# Side-chain replacements in a minibinder against holo-ACP synthase

The target is holo-ACP synthase from Streptomyces: MVTVQATRLLPAESERKPSMGAAGRAVPGLPAIGIDLLYLDELDALLRRPWFLGYVYAEAELSYARTLSSERRRDFLAGRFAVKEAVLKVLDCGLFGEVLPRHIEVHRAASGRPDLRLTGSAQRRSAALGLAHIAVTLTHKRDVALALALGHPEWSPTP

The starting binder has 70 residues: YTETEAARIGIADALGNVRKQVREEGFESPSEEDALNTFALLLRIIGAPHLWPIAEAMTKQVFKELRAEQ

Predicted starting complex, target first:
């Protein structure tokens, strides 16, 4: 499985010197983008490990997953994993880092679209990076999940 | 934090869940081999095989401590 590389693009060499506390990784005026692509069955062995589930998912996500059939549960958890990975890329973090994936909660809005809720370490990292909002989308085609996350700086979104 | 320092934080948290599971669940506890294989697979999936030496060392230390408690 080839994960599409997240674009953490630095601007052209005419760099600005805004500092966002996170080692200068934030780029003023540019949104941060994260993408993740995952085969829905790629996590099968991992999803059978309670300690792994407890690391990656919030209890609310696991409780909802337990109400689903096993096939739908796999697809749900794999999709949430892809979203969390995409968001972690926006936060300039890896899966094993100071931002715990279970602090990136993915809920369902009334519209049915994913609704992101950052808590704990994820909330703190987002604030440290100066992000006003992180938008996410997730799609499933056949046996693949694709997630995209877009982080907006605090001064950016209003034209 | 450097990538390595940050990785220790996340790996330690995941291994905290392993400790809890071993102490609380008995027969369904992961073995050291299961935990090592799980980390190896996950690091490959997320494209971070360079973290394997850290994950391996920390996992082995956790299980050494758990065996001493048992």
């Amino acid at each position: 499985m080839v994960t599409v590389q997240a674009t953490r693009l630095l601007p052209a060499e005419s760099e600005r010197k805004p500092s966002m506390g996170a080692a200068g990784r934030a780029v003023p005026g540019l949104p941060a983008i994260g993408i993740d692509l995952l085969y829905l069955d790629e996590l099968d062995a991992l999803l059978r490990r309670p300690w792994f589930l407890g690391y990656v998912y919030a209890e609310a996500e696991l409780s909802y997953a337990r109400t689903l059939s096993s096939e739908r549960r796999r697809d749900f958890l794999a999709g949430r994993f892809a979203v969390k990975e995409a968001v972690l890329k926006v936060l300039d973090c890896g899966l094993f880092g100071e931002v715990l994936p279970r602090h990136i909660e993915v809920h369902r809005a009334a519209s049915g679209r994913p609704d992101l809720r950052l808590t704990g370490s994820a909330q703190r990292r987002s604030a440290a990076l100066g992000l006003a909002h992180i938008a996410v989308t997730l799609t499933h085609k056949r046996d693949v999940a694709l997630a995209l996350a877009l982080g907006h700086p605090e001064w950016s979104p209003t034209p | 934090y450097t990538e390595t320092e940050a990785a220790r934080i996340g790996i330690a948290d995941a291994l905290g869940n392993v400790r809890k599971q071993v102490r609380e669940e008995g027969f369904e506890s992961p073995s050291e081999e299961d935990a090592l294989n799980t980390f190896a697979l996950l690091l490959r999936i997320i494209g971070a095989p360079h973290l394997w030496p850290i994950a391996e060392a920390m996992t082995k230390q956790v299980f050494k401590e758990l065996r001493a408690e048992q």

The target site offers a hydrophobic surface built from helical residues Leu46, Trp51, Phe52, Tyr55 and Phe81, together with loop residues Leu95 and Phe96. Charged residues nearby include Arg49, Glu98 and Arg102. The binder meets this surface mainly through its first two helices.

All structures and outcomes here are computational predictions, and none comes from an experiment. Each variant is made from the best design so far and compared with it.

## Variant 1

Problem. Binder Gln21 in helix 1 and Phe39 in helix 2 change together. What does Q21F+F39V do?

Solution. It is predicted to be very harmful. Gln21 touches target Pro50 and hydrogen-bonds to the Trp51 backbone, while Phe39 lies against target Trp51 and Phe96. Phenylalanine cannot supply that hydrogen bond, and valine fills less space than a ring. Either loss could matter, but the variant has no reliable pose to inspect.

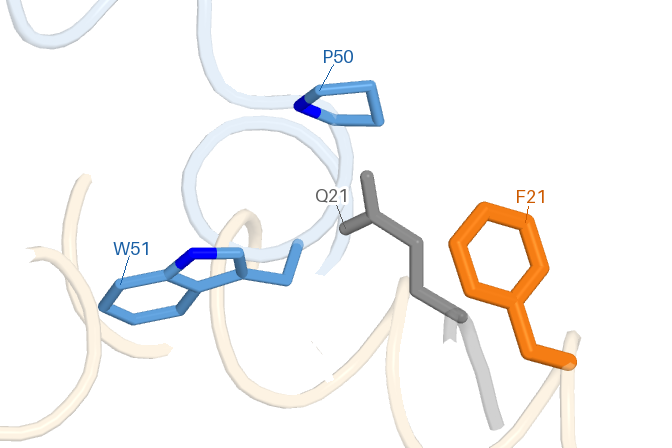
Q21F overlaid on the earlier pose near target Pro50 and Trp51, with the old side chain gray, the new one orange and target residues blue. Here and below, any dashes link polar atoms that lie close in one sampled model; the text goes by what most predictions agree on, which may be fewer bonds.

## Variant 2

Problem. How does L41R, in binder helix 2, fare?

Solution. It is predicted to bind far worse. Leu41 rests against target Leu46, and a charged arginine probably suits that nonpolar neighbor poorly. The model cannot place this variant with confidence.

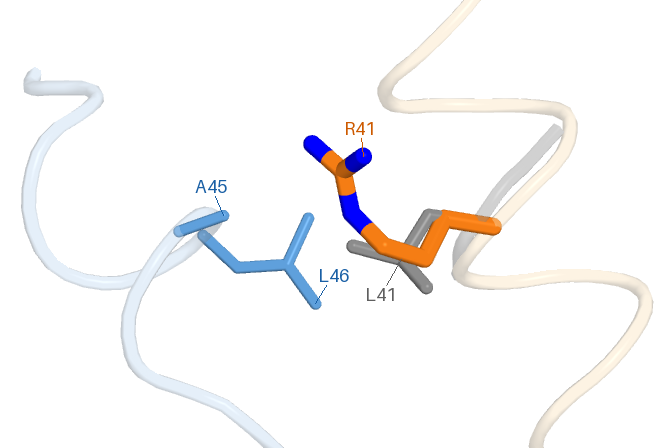
L41R overlaid on the earlier pose beside target Ala45 and Leu46.

## Variant 3

Problem. What follows from G10W in binder helix 1?

Solution. The variant comes out far behind in the prediction. Gly10 only grazes target Tyr55, Phe96 and Gly97. No dependable pose emerges with tryptophan, which suggests that the helix passes too close to the target for a large side chain.

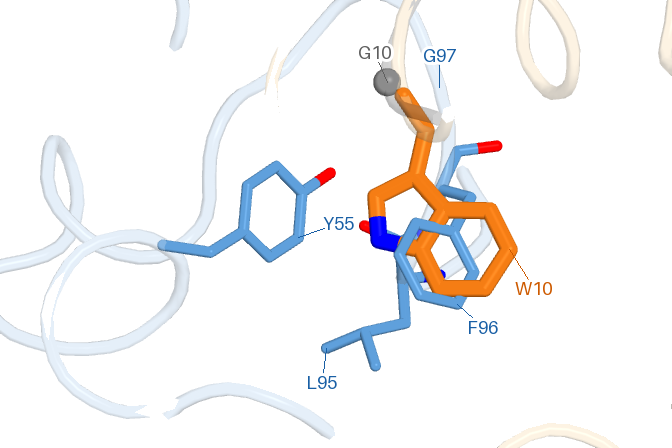
G10W overlaid on the earlier pose among target Tyr55, Leu95, Phe96 and Gly97.

## Variant 4

Problem. L42Y puts an aromatic ring on binder helix 2. What is the effect?

Solution. Predicted binding is much worse. Leu42 nestles among target Leu46, Phe52, Phe81, Leu95 and Phe96. Tyrosine may be too large for this pocket, or its hydroxyl too polar, though the variant's placement is too uncertain to tell.

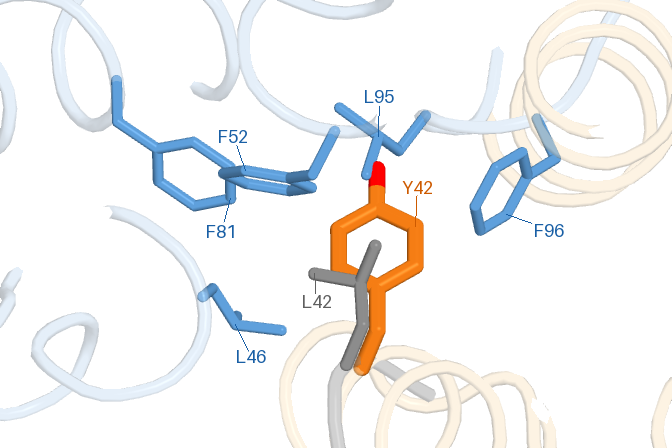
L42Y overlaid on the earlier pose among target Leu46, Phe52, Phe81, Leu95 and Phe96.

## Variant 5

Problem. How does G10L+Q21M, both in binder helix 1, compare?

Solution. The pair is predicted to be very harmful, and it yields no trustworthy pose. Leucine may crowd the target loop around Phe96, while methionine cannot make the Gln21 hydrogen bond to target Trp51. The two effects cannot be separated.

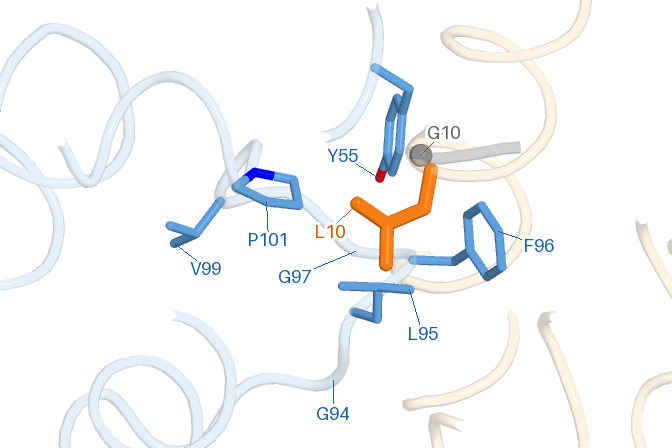
G10L overlaid on the earlier pose near target Tyr55 and the loop around Phe96.

## Variant 6

Problem. What does Y1N do at the binder's N-terminus?

Solution. It is predicted to be helpful and is carried forward. Tyr1 lies against target Glu98, whereas Asn1 has no lasting contact. Binder Gly10, meanwhile, gains a backbone-to-backbone hydrogen bond with target Phe96. Releasing the terminus may let helix 1 settle against that loop.

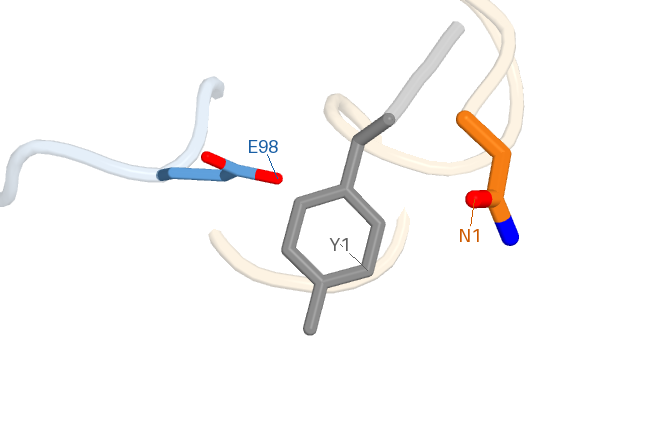
Y1N near target Glu98.

## Variant 7

Problem. N17V makes a position on binder helix 1 nonpolar. How does it fare?

Solution. It is predicted to be harmless but brings no gain, so Asn17 stays. Valine keeps contact with target Trp51 and adds Gly54, but gives up asparagine's hydrogen bond to the Trp51 backbone. The bond from binder Gly10 to target Phe96 also goes. The added packing may offset these losses.

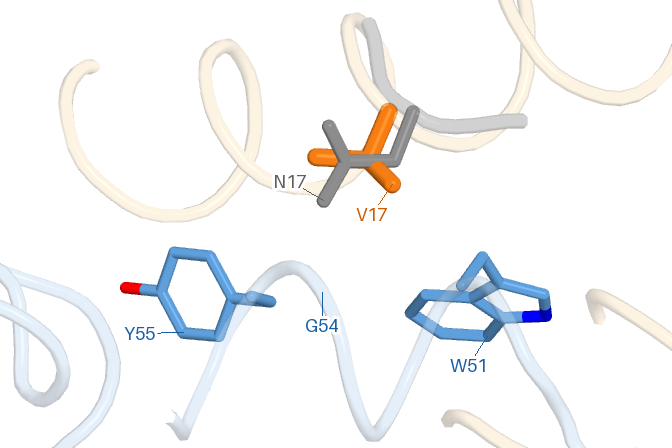
N17V beside target Trp51, Gly54 and Tyr55.

## Variant 8

Problem. What happens with D13F+Q21I in binder helix 1?

Solution. The variant is predicted to bind far worse. Phe13 still touches target Tyr55 and Leu100 but lacks aspartate's salt bridge to Arg102. Ile21 touches target Pro50 and Trp51 without glutamine's hydrogen bond, and the binder's Gly10 backbone bond is lost too. Nonpolar contact apparently cannot stand in for this set of polar links.

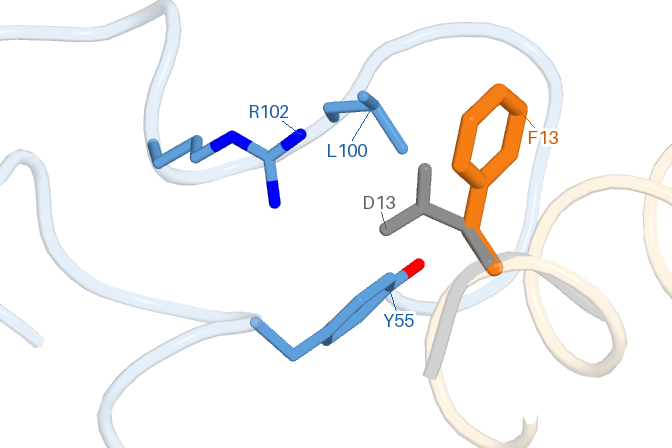
D13F beside target Tyr55, Leu100 and Arg102.

## Variant 9

Problem. How does A7K in binder helix 1 affect the design?

Solution. It is predicted to be very harmful. Alanine and lysine both just brush target Phe96, but with lysine the backbone bond between binder Gly10 and Phe96 disappears. The longer side chain may disturb the helix's approach to the loop.

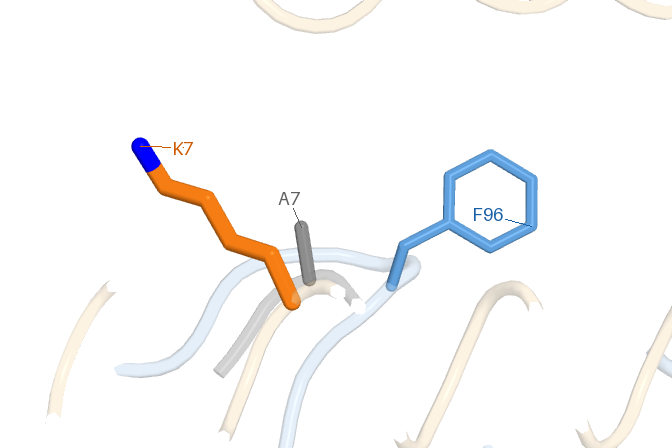
A7K near target Phe96.

## Variant 10

Problem. T38D adds a negative charge to binder helix 2. What results?

Solution. The variant comes out ahead in the prediction and becomes the best design so far. Asp38 keeps threonine's contacts with target Leu46 and Trp51, and adds a salt bridge to Arg49 and a hydrogen bond to Trp51. These likely outweigh the loss of two contacts, binder Ile9 with target Glu98 and binder Pro30 with target Trp51.

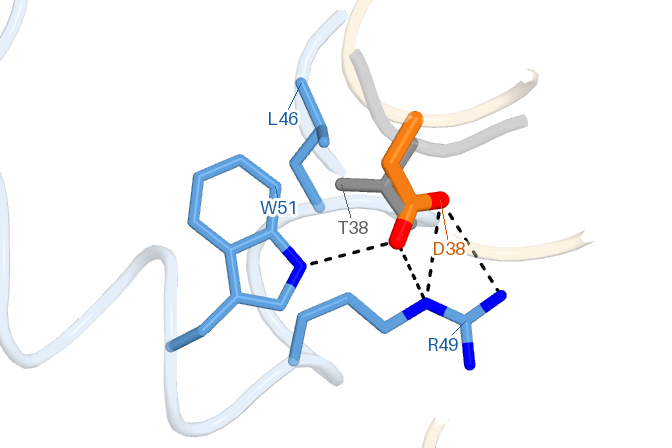
T38D among target Leu46, Arg49 and Trp51.

## Variant 11

Problem. What is the effect of E3I+A14L in binder helix 1?

Solution. It is predicted to bind worse. Position 3 makes no stable contact in either form. Leu14 adds target Phe96 to alanine's partners, Trp51 and Tyr55. However, binder Asp38 loses its hydrogen bond to Trp51, binder Phe39 leaves that residue, and binder Leu42 leaves target Phe81. Leucine may wedge the surfaces apart, though its effect is not isolated.

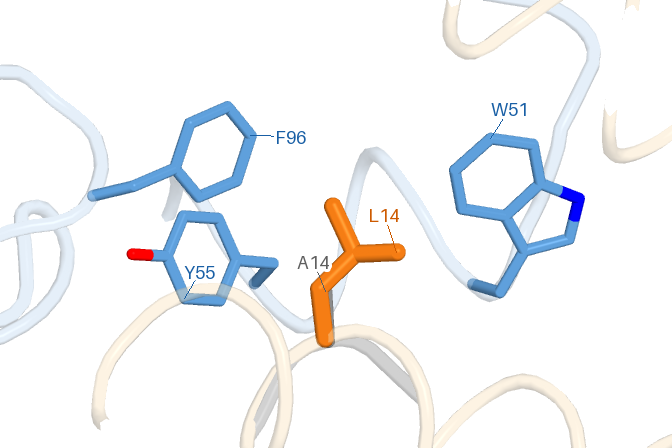
A14L among target Trp51, Tyr55 and Phe96.

## Variant 12

Problem. N17H+D38E alters both interface helices of the binder. How does it compare?

Solution. It falls far behind in the prediction. His17 touches target Trp51, Gly54 and Tyr55, and Glu38 retains the Arg49 salt bridge and Trp51 hydrogen bond. Yet Glu38 no longer packs against Trp51, the binder shifts, and binder positions 17 and 21 both lose their bonds to the Trp51 backbone. The longer acid may keep its partners only by displacing the binder.

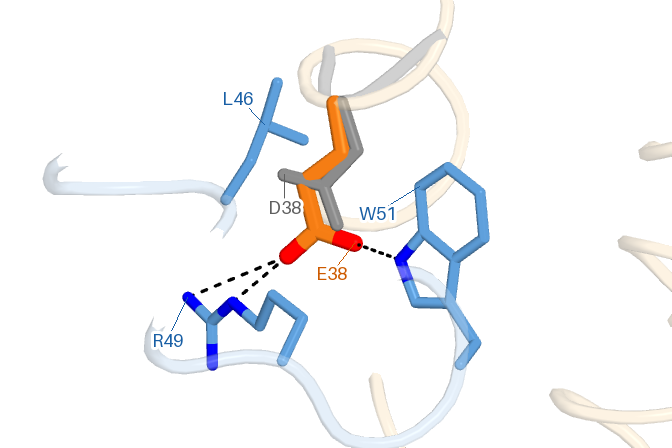
D38E among target Leu46, Arg49 and Trp51.

## Variant 13

Problem. What about N17H+D34E, with a different replacement in binder helix 2?

Solution. This pair is predicted to be harmless, without being an improvement. His17 hydrogen-bonds to target Arg102 and the Gly54 backbone, perhaps making up for the lost bonds from binder positions 17 and 21 to target Trp51. Binder Asp34 only skims target Arg49, and Glu34 holds no contact.

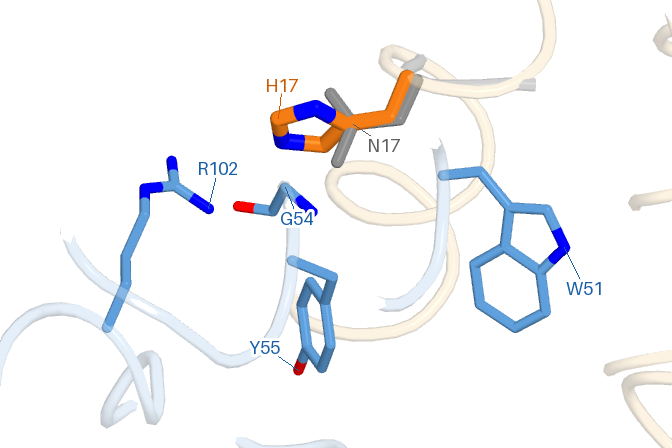
N17H among target Trp51, Gly54, Tyr55 and Arg102.

## Variant 14

Problem. What does N17H do alone?

Solution. It comes out about level in the prediction and is not kept. Histidine trades the bond to the target Trp51 backbone for one to Arg102, and touches Trp51, Gly54 and Tyr55. This points to D38E, alone or combined with histidine, as the likely trouble in variant 12.

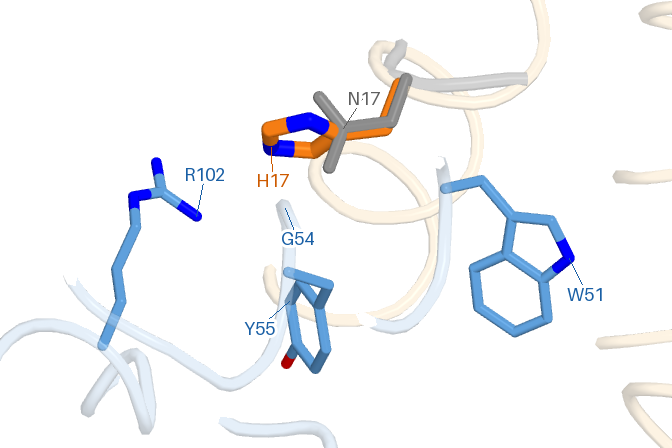
N17H alone, with target Trp51, Gly54, Tyr55 and Arg102.

## Variant 15

Problem. D13E+D38I changes two binder aspartates. What follows?

Solution. Binding is predicted to be far worse. Glu13 preserves the contacts with target Tyr55 and Leu100 and the Arg102 salt bridge. Ile38 touches target Ala45, Leu46, Arg49 and Trp51 but forms neither of aspartate's polar bonds. That loss is the more visible explanation, although Glu13 may contribute.

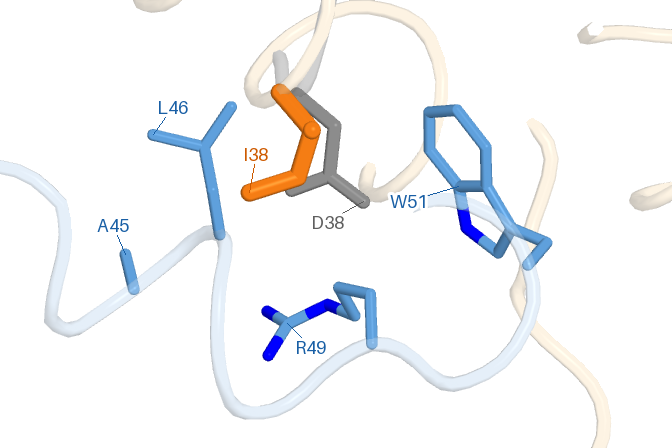
D38I among target Ala45, Leu46, Arg49 and Trp51.

## Variant 16

Problem. How does N17P fare in binder helix 1?

Solution. It is predicted to be harmful. Proline still touches target Trp51, but the bonds from binder positions 17 and 21 to its backbone vanish. Since valine and histidine are tolerated here, proline's tendency to distort a helix is a plausible cause.

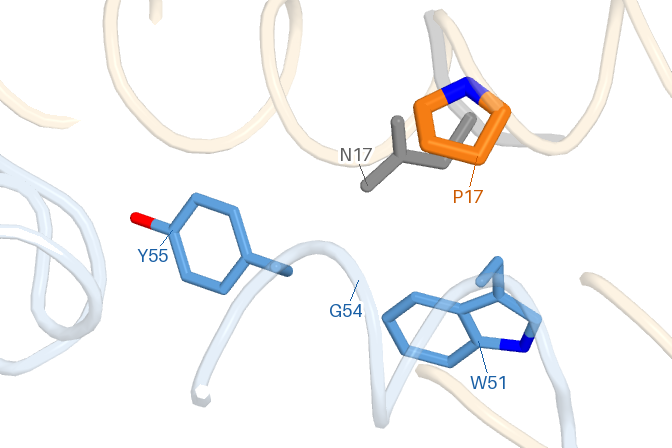
N17P beside target Trp51, Gly54 and Tyr55.

## Variant 17

Problem. What does A7L do in binder helix 1?

Solution. The variant comes out behind in the prediction. Alanine lightly touches target Phe96 and Gly97, and leucine only Phe96, so the contacts explain little. Taken with A7K, the result suggests that this position prefers a small residue.

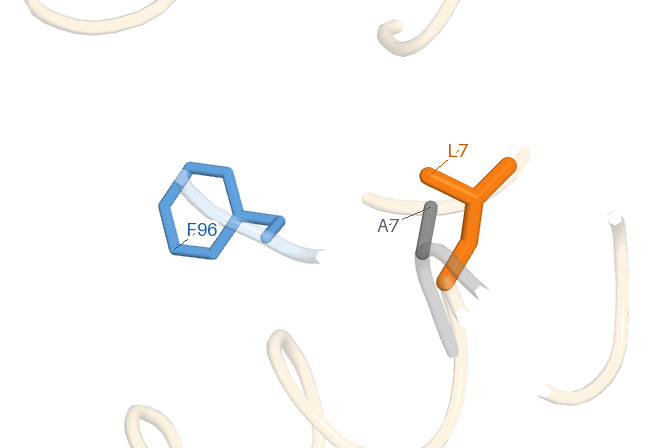
A7L near target Phe96.

## Variant 18

Problem. What is the effect of T2L in the binder's N-terminal loop?

Solution. It is predicted to be neutral, and Thr2 stays. Neither residue contacts the target consistently. Binder Asp34 gains a contact with target Arg49, with no evident benefit.

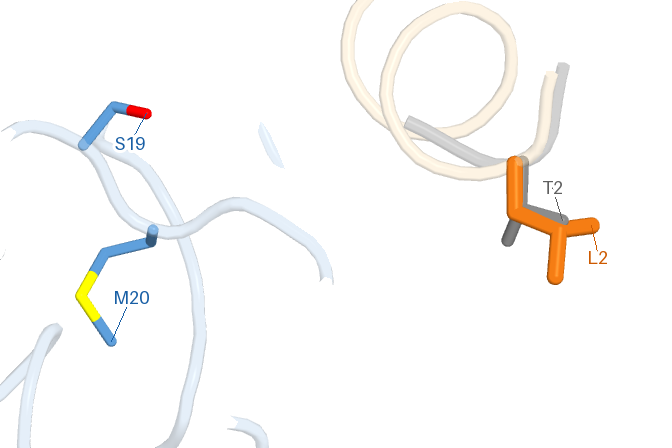
T2L with target Ser19 and Met20.

## Variant 19

Problem. N1M+P30L changes two binder loop positions. How does it compare?

Solution. It is predicted to bind better, and both replacements are kept. Pro30 only grazes target Trp51, whereas Leu30 lies against both Trp51 and Arg49. Met1 just brushes target Glu98.

Elsewhere, binder Ile9 regains target Glu98, and binder Gly10 forms a backbone bond with target Gly97. Binder Asn17 trades its Trp51 hydrogen bond for contact with target Gly54, and binder Ile46 leaves target Phe81. Leucine's added packing is a plausible source of the gain, but neither replacement is tested alone.

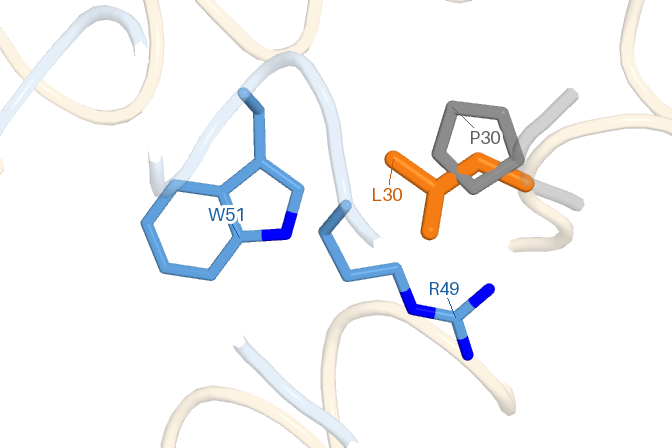
P30L beside target Arg49 and Trp51.

## The best design and what the target wants

Variant 19 is the best overall and is predicted to bind far better than the start, from which it differs by Y1M+P30L+T38D.

Its sequence is: MTETEAARIGIADALGNVRKQVREEGFESLSEEDALNDFALLLRIIGAPHLWPIAEAMTKQVFKELRAEQ

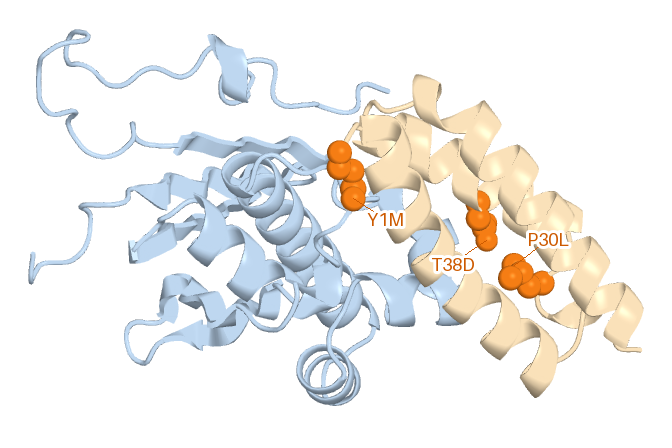
The final complex, with the target pale blue, the binder pale orange and the side chains that differ from the start as orange spheres.

The predictions favor a hydrophobic core on binder helix 2. Leu42 sits in the pocket between target Leu46 and Phe96, Phe39 spans target Trp51 and Phe96, and Leu41 covers target Leu46. Binder Ala14, Val18 and Leu30 add further cover around target Trp51, and binder Ile11, Leu43 and Ile46 do the same around Phe96.

Around that core, they favor aspartates at binder positions 13 and 38, paired with target Arg102 and Arg49 respectively. In the final model binder Asp34 also pairs with Arg49, and binder Gln21 hydrogen-bonds to the target Trp51 backbone. Where helix 1 passes the target's Phe96 loop, small residues do best, with alanine at 7 and glycine at 10.

Binder positions 2 and 17 tolerate some change. The predictions disfavor proline at 17, bulk at 7 or 10 and possibly 14, arginine at 41 and tyrosine at 42. Every variant that replaces Asp13, Gln21 or Asp38 is also predicted to bind far worse, although each of those carries a second replacement.